# Side-chain preferences of an antibody Fv against archaeal ribosomal protein eL33

The site on archaeal large ribosomal subunit protein eL33 posed a problem of mixed chemistry. Arginine-rich loops lay beside strands bearing both basic and nonpolar side chains, so a binder had to accommodate positive charge while covering hydrocarbon surface. All structures and binding effects described here were computed by a model, and none was measured.

Target sequence: MEGTIMNYRRGLGTQRTNQYIVQVEGVKEKSKADSLSGRKVVWKTTSGKEIVGKISKAHGNSGAVLARFNQGLPGQAVGTKVAISD

Starting Fv, heavy and light variable domains: VH: QVQLVQSGAEVKKPGASVKVSCKASGYSDDDYIMNWVRQATGQGLEWMGGMDVDEGDTGYAQKFQGRVTMTTNTAISTAYMELSSLRSEDTAVYYCVREEEFVSGGRLYYLMEPWGQGTLVTVSS VL: QSVLTQPPSASGTPGQRVTISCSGSSSLIANGYVSWYQQLPGTAPKLLIYSDNERHSGVPDRFSGSKSGTSASLAIGGLQSEDEADYYCAAIGSGPNGITVFGGGTRLTVL

Co-folded model of the target and the binder:
Amino acid sequence: MEGTIMNYRRGLGTQRTNQYIVQVEGVKEKSKADSLSGRKVVWKTTSGKEIVGKISKAHGNSGAVLARFNQGLPGQAVGTKVAISD
Amino acid sequence: QVQLVQSGAEVKKPGASVKVSCKASGYSDDDYIMNWVRQATGQGLEWMGGMDVDEGDTGYAQKFQGRVTMTTNTAISTAYMELSSLRSEDTAVYYCVREEEFVSGGRLYYLMEPWGQGTLVTVSS
Amino acid sequence: QSVLTQPPSASGTPGQRVTISCSGSSSLIANGYVSWYQQLPGTAPKLLIYSDNERHSGVPDRFSGSKSGTSASLAIGGLQSEDEADYYCAAIGSGPNGITVFGGGTRLTVL
């Protein structure tokens, strides 16, 4: 299952570098998005190193989710794919 | 539909504090940011800060840092803005306004509505 | 600090097209999300346009928003007397340090 990193969660004048809005492919409803809570997400660097995170909850009513990563992603991660496990 | 109803007008002396409330009526989930915007008489709109209602995180405009505190009581769907050390130039109408982020068609959108009716705070000696 | 600049006033005659500009930094305009508000005297602002060019529900299609580079514009076609109001642009910055900034406002007079 894949998702796309849409942006950082809005920081309100402070940086929140480990939280991201992720659009999950094929998910268009809040109830389905909520069912993904706790799943592992993985972003790969260009060298193949993995940065791991988790889906926290649904974001909005249209199937997006919030994901928290163990460390901040580089700026070029916005617009790229993530892998979402079982 | 959500409506925001703010507390009534206040008259304060310089050096006092004011706490304005903003109650959401109708269905309201916790997945939004409550913003506070003020407008002095005959002047423009000025963003004061916002609060992520779900996570409790706040961010304040630099001008108000150290004087403003934004809080919520989610049990009664009410947000608060407290401004301390009031000066005459703080005389303004204070608005709350809901902000929603959503994704549609592979795009991210920011929507700032509805607005509360405004609360006039007058600071005079 | 971050600033959005609008002309302080604009005018037009009924039936004409008027535009109101909003200029700012690249981080606010080019890379941010621009919105437009109408404010009638004694009332709260009303959302017209969000996310640069999306018309809010119930807003007539004679209102439109656009941006190019570091400038955004609100266009009002088929100007009507009820369009006489104050108009504000705002920008919501993207990324982890995003802030909200309002323009100084434009008072539109319908002659």

Numbering ran sequentially along each chain, without an antibody numbering scheme. Residues marked heavy or light belong to the binder, as do all swaps; other residues belong to the target. Each variant was made from, and compared with, the best design so far, called the template.

In the starting model, acidic residues of heavy CDR-H2 faced Arg9, Arg16, Lys57 and Arg68. CDR-H3 reached Arg10, His59 and the strand residues Met6 and Ile21, while light CDR-L3 lay along the loop containing Arg10 and Leu12.

1. Heavy E101Q with heavy V103G gave a poorer predicted binder. In the template, heavy Glu101 hydrogen-bonded to His59, and heavy Val103 rested against Met6, Gln23 and Ala64. The variant could not be placed reliably, so its contacts were unknown. Glycine offers no side chain to cover that strand surface, a plausible cost, although the loss of charge at heavy 101 may also have mattered.

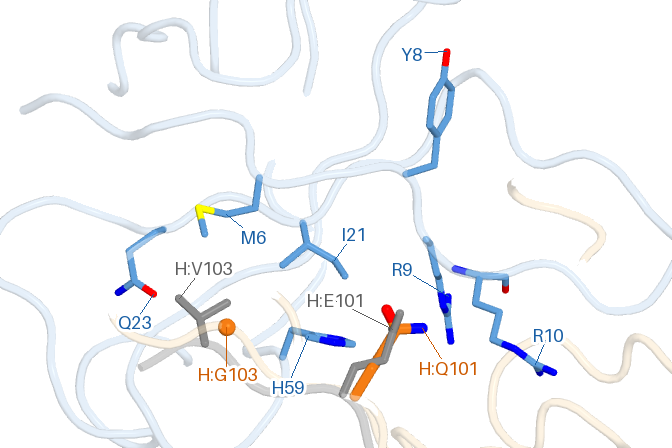
Heavy E101Q and V103G near target Met6, Gln23 and His59, with old side chains in gray, new ones in orange and target residues in blue. Throughout, dashed lines are the polar contacts of just the one model drawn; the text follows the consensus of the predictions, so the two can differ.

2. Heavy E55Q and heavy G59I were together predicted to be harmful. Heavy Glu55 had formed salt bridges with Arg9, Lys57 and Arg68, whereas heavy Gly59 only grazed Leu12. No dependable pose emerged. Glutamine keeps the shape of glutamate but cannot balance a basic cluster, and isoleucine adds bulk where there had been none, so either could have been responsible.

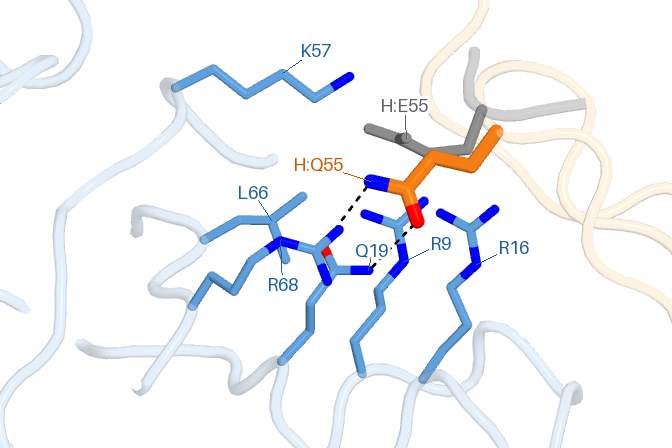
Heavy E55Q with target Arg9, Lys57 and Arg68.

3. Combining heavy D31E with heavy E101Y left predicted binding about the same. Both original residues had contacted His59, and heavy Asp31 also hydrogen-bonded to the Gly60 backbone. The modelled pose was too uncertain to show what the longer acid or the aromatic ring did, and the template was retained.

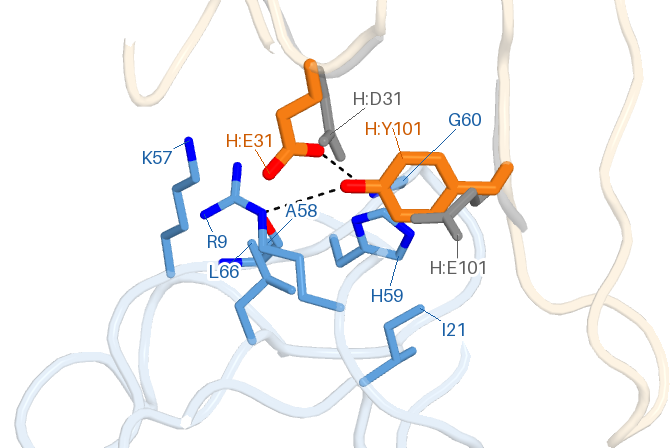
Heavy D31E and E101Y near target His59 and Gly60.

4. Heavy D52H with heavy E101F produced a better predicted binder. Heavy His52 gave up the aspartate's salt bridges to Arg9 and Arg16, but lay against Arg9 and Leu12 and hydrogen-bonded to the Arg10 backbone. Heavy Phe101 replaced a polar contact to His59 with packing against Ile21 and His59, while its backbone hydrogen-bonded to the histidine. Heavy Tyr110 also settled against Arg10, although heavy Glu55 lost its packing with Arg9. Rings apparently suited these partly nonpolar surfaces, but the credit could not be divided. Both swaps entered the template.

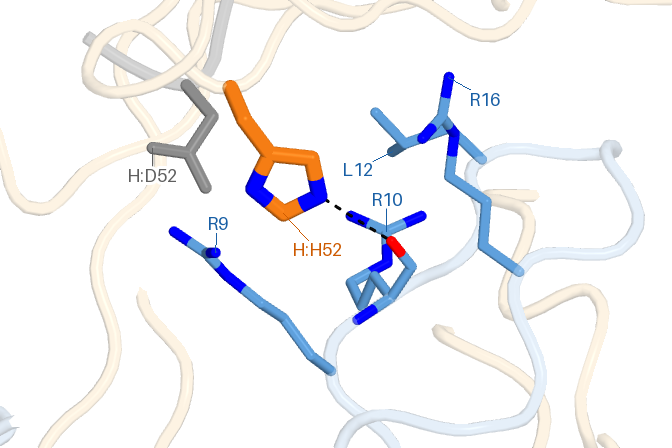
Heavy D52H among target Arg9, Arg10, Leu12 and Arg16.

5. Heavy D57W alone was predicted to be very helpful. The aspartate had touched Arg16 and formed a salt bridge with it; the tryptophan lay against both Arg16 and Gln19. An indole offers a broad face to an arginine's aliphatic stem and flat guanidinium group, which may have outweighed an exposed ion pair. Heavy Asp31 also shifted, losing its bond to Gly60 but gaining a backbone hydrogen bond to Arg9 and packing with Lys57 and Leu66. This variant became the template.

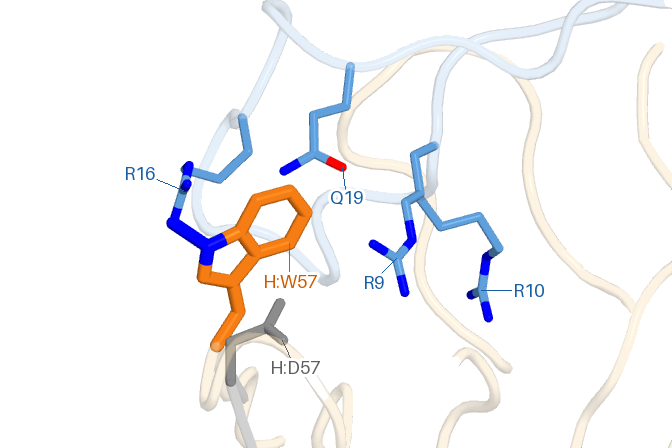
Heavy D57W beside target Arg16 and Gln19.

6. A much poorer predicted binder resulted from heavy D30E with heavy Y110I. Heavy Asp30 had paired with Lys57, and heavy Tyr110 had hydrogen-bonded to Asn7 while leaning on Arg10. Neither replacement kept a stable contact, and heavy Asp31 and heavy Phe101 lost interactions too. Glutamate preserved the charge but evidently not the geometry, while isoleucine lacked both the ring and the hydroxyl of tyrosine.

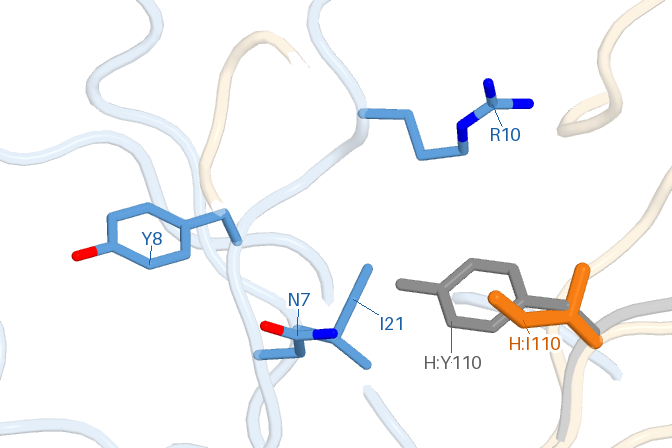
Heavy Y110I near target Asn7 and Arg10.

7. Heavy E55F paired with heavy W57D was predicted to be very harmful. Heavy Glu55 had bonded to Gln19 and Arg68, but phenylalanine merely brushed Arg9, Lys57 and Leu66. The restored heavy Asp57 did not recover its salt bridge to Arg16 and only skimmed Leu12. The pair undid a favorable swap and removed an acid from a basic cluster, so an aromatic ring at heavy 55 appeared to be no substitute for one at heavy 57.

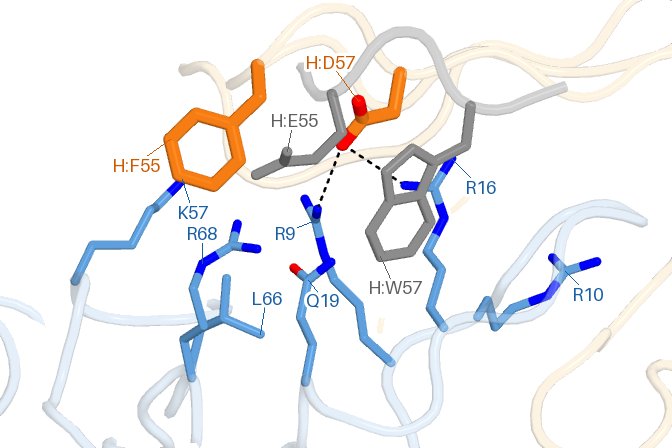
Heavy E55F and W57D with target Arg9, Arg16, Gln19 and Arg68.

8. With heavy F101Y and light G98L, the design became a far poorer predicted binder. Heavy Tyr101 kept the contacts to Ile21 and His59 and added a hydrogen bond to Arg9, but no longer touched Leu66. Light Leu98 lay against Arg10 and bonded backbone to backbone with Leu12, where glycine had bonded to Arg10. Heavy Asp31 lost its hold on Arg9, Lys57 and Leu66. The added bulk may have displaced neighboring residues, although the new contacts did not themselves explain so large a decline.

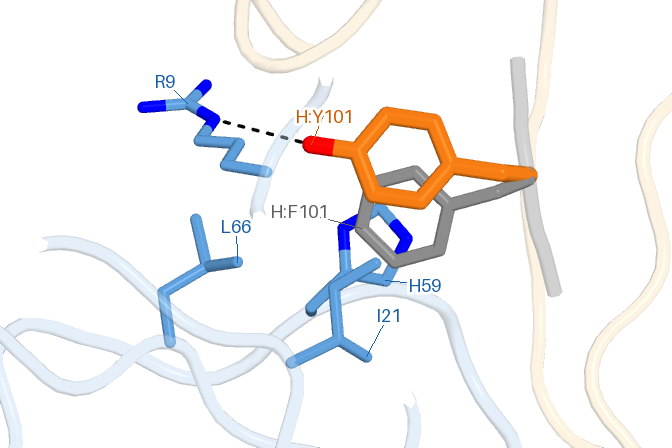
Heavy F101Y among target Arg9, Ile21, His59 and Leu66.

9. The single swap heavy D31N was predicted to be harmful. Asparagine kept the contacts with His59 and added a hydrogen bond to the Ala58 backbone, but lost the backbone bond to Arg9 and the packing with Lys57 and Leu66. Because the two side chains are nearly equal in size, the result suggested that negative charge helped seat this residue among its basic neighbors.

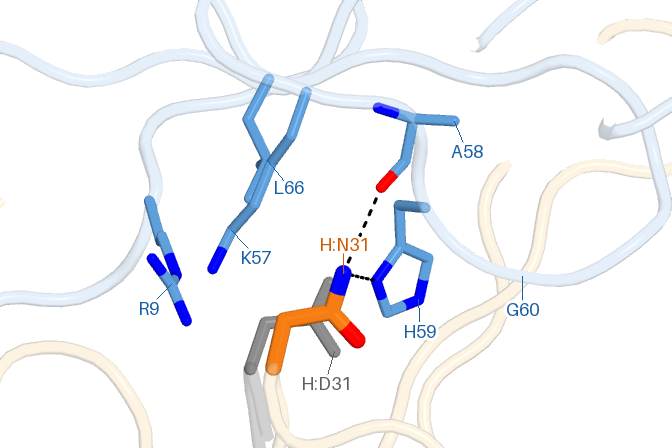
Heavy D31N near target Arg9, Lys57, Ala58, His59 and Leu66.

10. Heavy G50S together with heavy Y110F yielded a much poorer predicted binder. The serine made fuller contact with Leu12 than glycine had, but heavy Phe110 held neither Asn7 nor Arg10. Heavy Phe101 gained contact with Asn7, and heavy Asp31 returned to Gly60 at the expense of Arg9, Lys57 and Leu66. The tyrosine hydroxyl may have anchored the ring, although a cost from the serine could not be excluded.

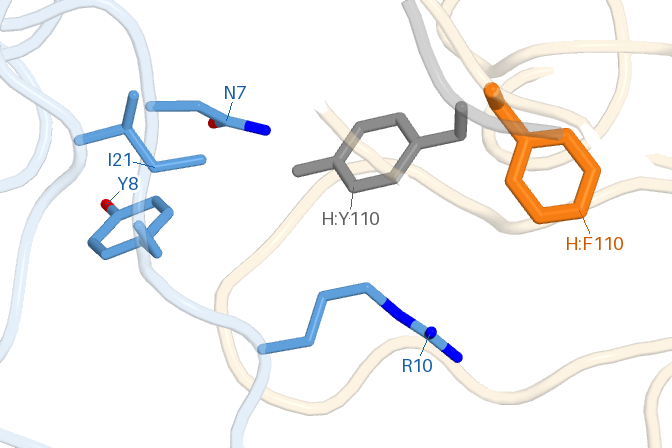
Heavy Y110F beside target Asn7 and Arg10.

11. Light P96Y and light I99V were jointly predicted to be harmful. Local contacts were unchanged: tyrosine, like proline, lay against Tyr8 and Thr17 and shared a backbone hydrogen bond with Gly11, while valine remained at the fringe of Arg10, Leu12 and Gly13. The losses arose elsewhere, between heavy Asp31 and both Arg9 and Leu66, and between heavy Leu108 and Met6. Proline's rigidity may have helped position the binder, but the contacts left the cause unclear.

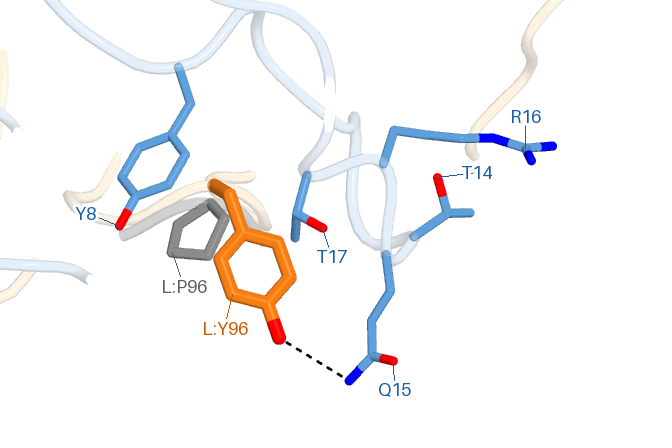
Light P96Y near target Tyr8, Gln15 and Thr17.

12. Light G98A was predicted to be harmless, though without benefit. Its backbone hydrogen bond moved from Arg10 to Leu12, the backbone of light Ile99 took up Arg10, and heavy Trp47 gained contact with Leu12. Heavy Asp31 lost its backbone bond to Arg9. A methyl group thus seemed to fit, with gains and losses roughly balanced, and the template kept its glycine.

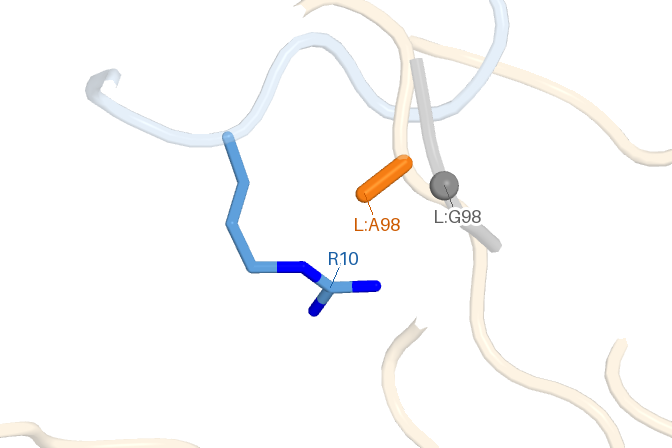
Light G98A beside target Arg10.

13. Heavy W57D with light P96G made a far poorer predicted binder. Heavy Asp57 again only grazed Leu12, abandoning Arg16 and Gln19. Light Gly96 lost the proline's contacts with Tyr8 and Thr17 and its backbone bond to Gly11. Heavy Tyr110 released Asn7, and a new salt bridge from heavy Asp31 to Arg9 did not compensate. Removing both rings probably reduced buried surface and loosened CDR-L3.

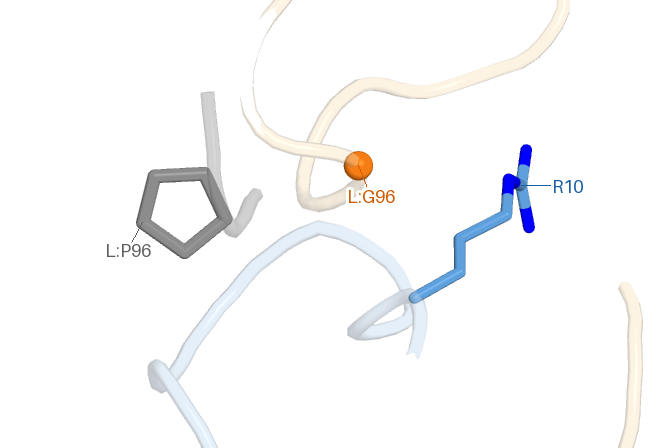
Light P96G near target Arg10, with the old binder laid onto the new pose.

14. The pair heavy E100D and light G98S was predicted to be helpful. Heavy Glu100 had made no lasting contact, whereas the shorter aspartate hydrogen-bonded to His59. Light Ser98 produced the same rearrangement as alanine, including the backbone bond to Leu12, and added its own hydrogen bond to Arg10. Since alanine had been neutral, the gain plausibly came from the serine hydroxyl, the aspartate or both. Both swaps were carried into the template.

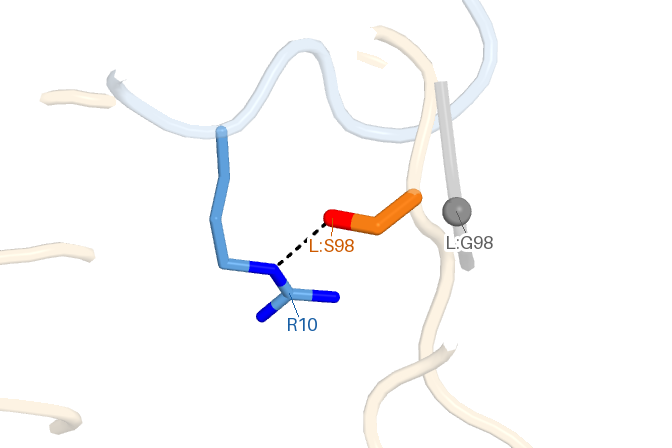
Light G98S beside target Arg10.

15. Heavy W57D combined with heavy V103I was predicted to be about harmless. In this template, heavy Trp57 hydrogen-bonded to Thr14 and covered Gln15 and Arg16. Unlike in variants 7 and 13, the aspartate regained its salt bridge to Arg16, which may explain why the reversal was tolerated. Heavy Ile103 kept Gln23 and Ala64 but lost Met6. Its separate effect was unknown, and neither swap was kept.

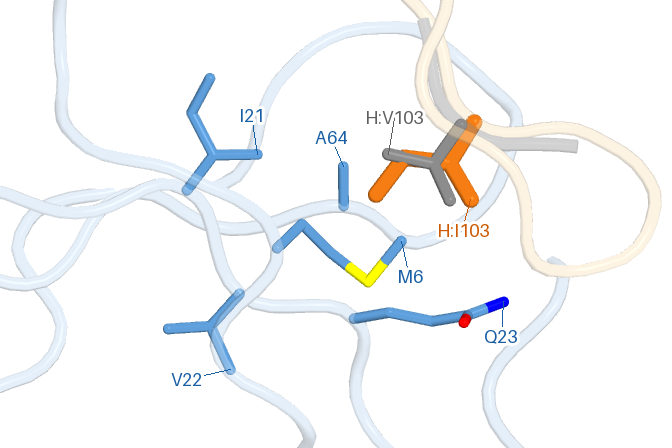
Heavy V103I near target Met6, Gln23 and Ala64.

16. Heavy D54R with heavy Y110S was predicted to be strongly harmful. Heavy Asp54 had formed salt bridges with Arg9 and Lys57; arginine instead brought positive charge close to Lys30 and Lys57. Heavy Ser110 kept a hydroxyl but was presumably too short to reach Asn7 or cover Arg10. Heavy Asp30 and heavy Asp31 also lost Lys57, although heavy Glu55 gained it. Repulsion and lost packing probably both contributed.

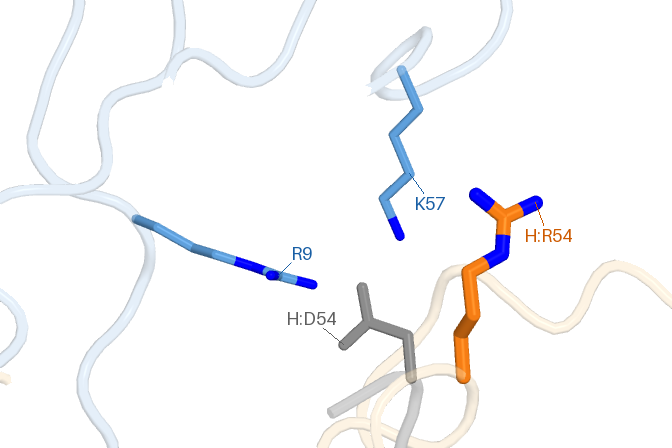
Heavy D54R facing target Arg9 and Lys57.

17. Heavy G56D was neither a better nor a poorer predicted binder. Neither glycine nor aspartate engaged the target steadily. Heavy Trp57 gained contact with Arg9, while heavy Val103 lost Ala64. Extra negative charge apparently offered little without a partner in reach, and the template was unchanged.

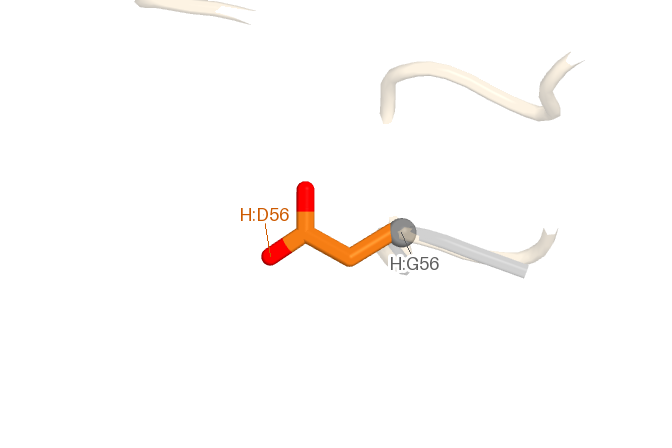
Heavy G56D, with no target residue close enough to be drawn.

18. Heavy L108K and heavy Y110R gave a much poorer predicted binder. Heavy Leu108 had covered Met6, Asn7 and Ile21, beside the hold of heavy Tyr110 on Asn7 and Arg10. The variant had no trustworthy pose, but placing cations over a largely nonpolar patch and next to an arginine would be expected to cost both desolvation and repulsion.

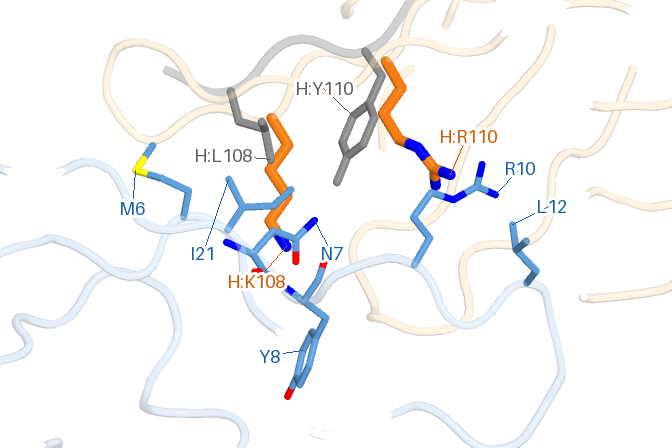
Heavy L108K and Y110R near target Met6, Asn7, Arg10 and Ile21, with the variant laid onto the earlier design's pose.

The best design overall was variant 14, which carried heavy D52H, D57W, E100D and E101F and light G98S. It was a far better predicted binder than the starting Fv, and its interface was modelled with confidence.

Final sequence: VH: QVQLVQSGAEVKKPGASVKVSCKASGYSDDDYIMNWVRQATGQGLEWMGGMHVDEGWTGYAQKFQGRVTMTTNTAISTAYMELSSLRSEDTAVYYCVREDFFVSGGRLYYLMEPWGQGTLVTVSS VL: QSVLTQPPSASGTPGQRVTISCSGSSSLIANGYVSWYQQLPGTAPKLLIYSDNERHSGVPDRFSGSKSGTSASLAIGGLQSEDEADYYCAAIGSGPNSITVFGGGTRLTVL

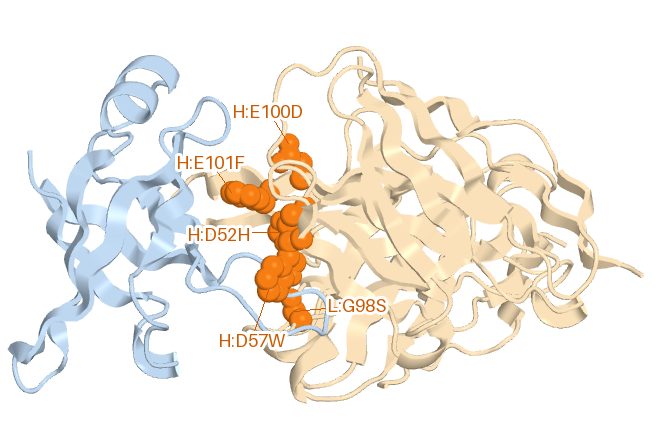
The whole final complex, with the target in pale blue, the binder in pale orange and side chains that differ from the start as orange spheres.

Overall, the predictions favored acids placed directly against the target's basic cluster: heavy Asp30, Asp31, Asp54 and Glu55 around Arg9, Lys57 and Arg68, with heavy Glu99 retained at Arg10. Beside these they favored rings, namely heavy His52 at Arg9, heavy Trp57 at Arg16 and heavy Phe101 over Ile21, His59 and Leu66. The tryptophan gave the clearest single gain, although aspartate was tolerated in the one variant where it reached Arg16. Every variant lacking heavy Tyr110, which linked Asn7 and Arg10, fared much worse, though each carried a second swap.

The preferred design also kept nonpolar heavy Val103 and Leu108 on the strands, rigid light Pro96 against Tyr8, and short polar side chains at heavy 100 and light 98 for His59 and Arg10. The predictions argued against adding positive charge, neutralizing the acids that faced the cluster, trading contacting side chains for glycine, or placing a bulky residue at light 98. Most of these preferences rested on paired swaps and were correspondingly less certain for any single position.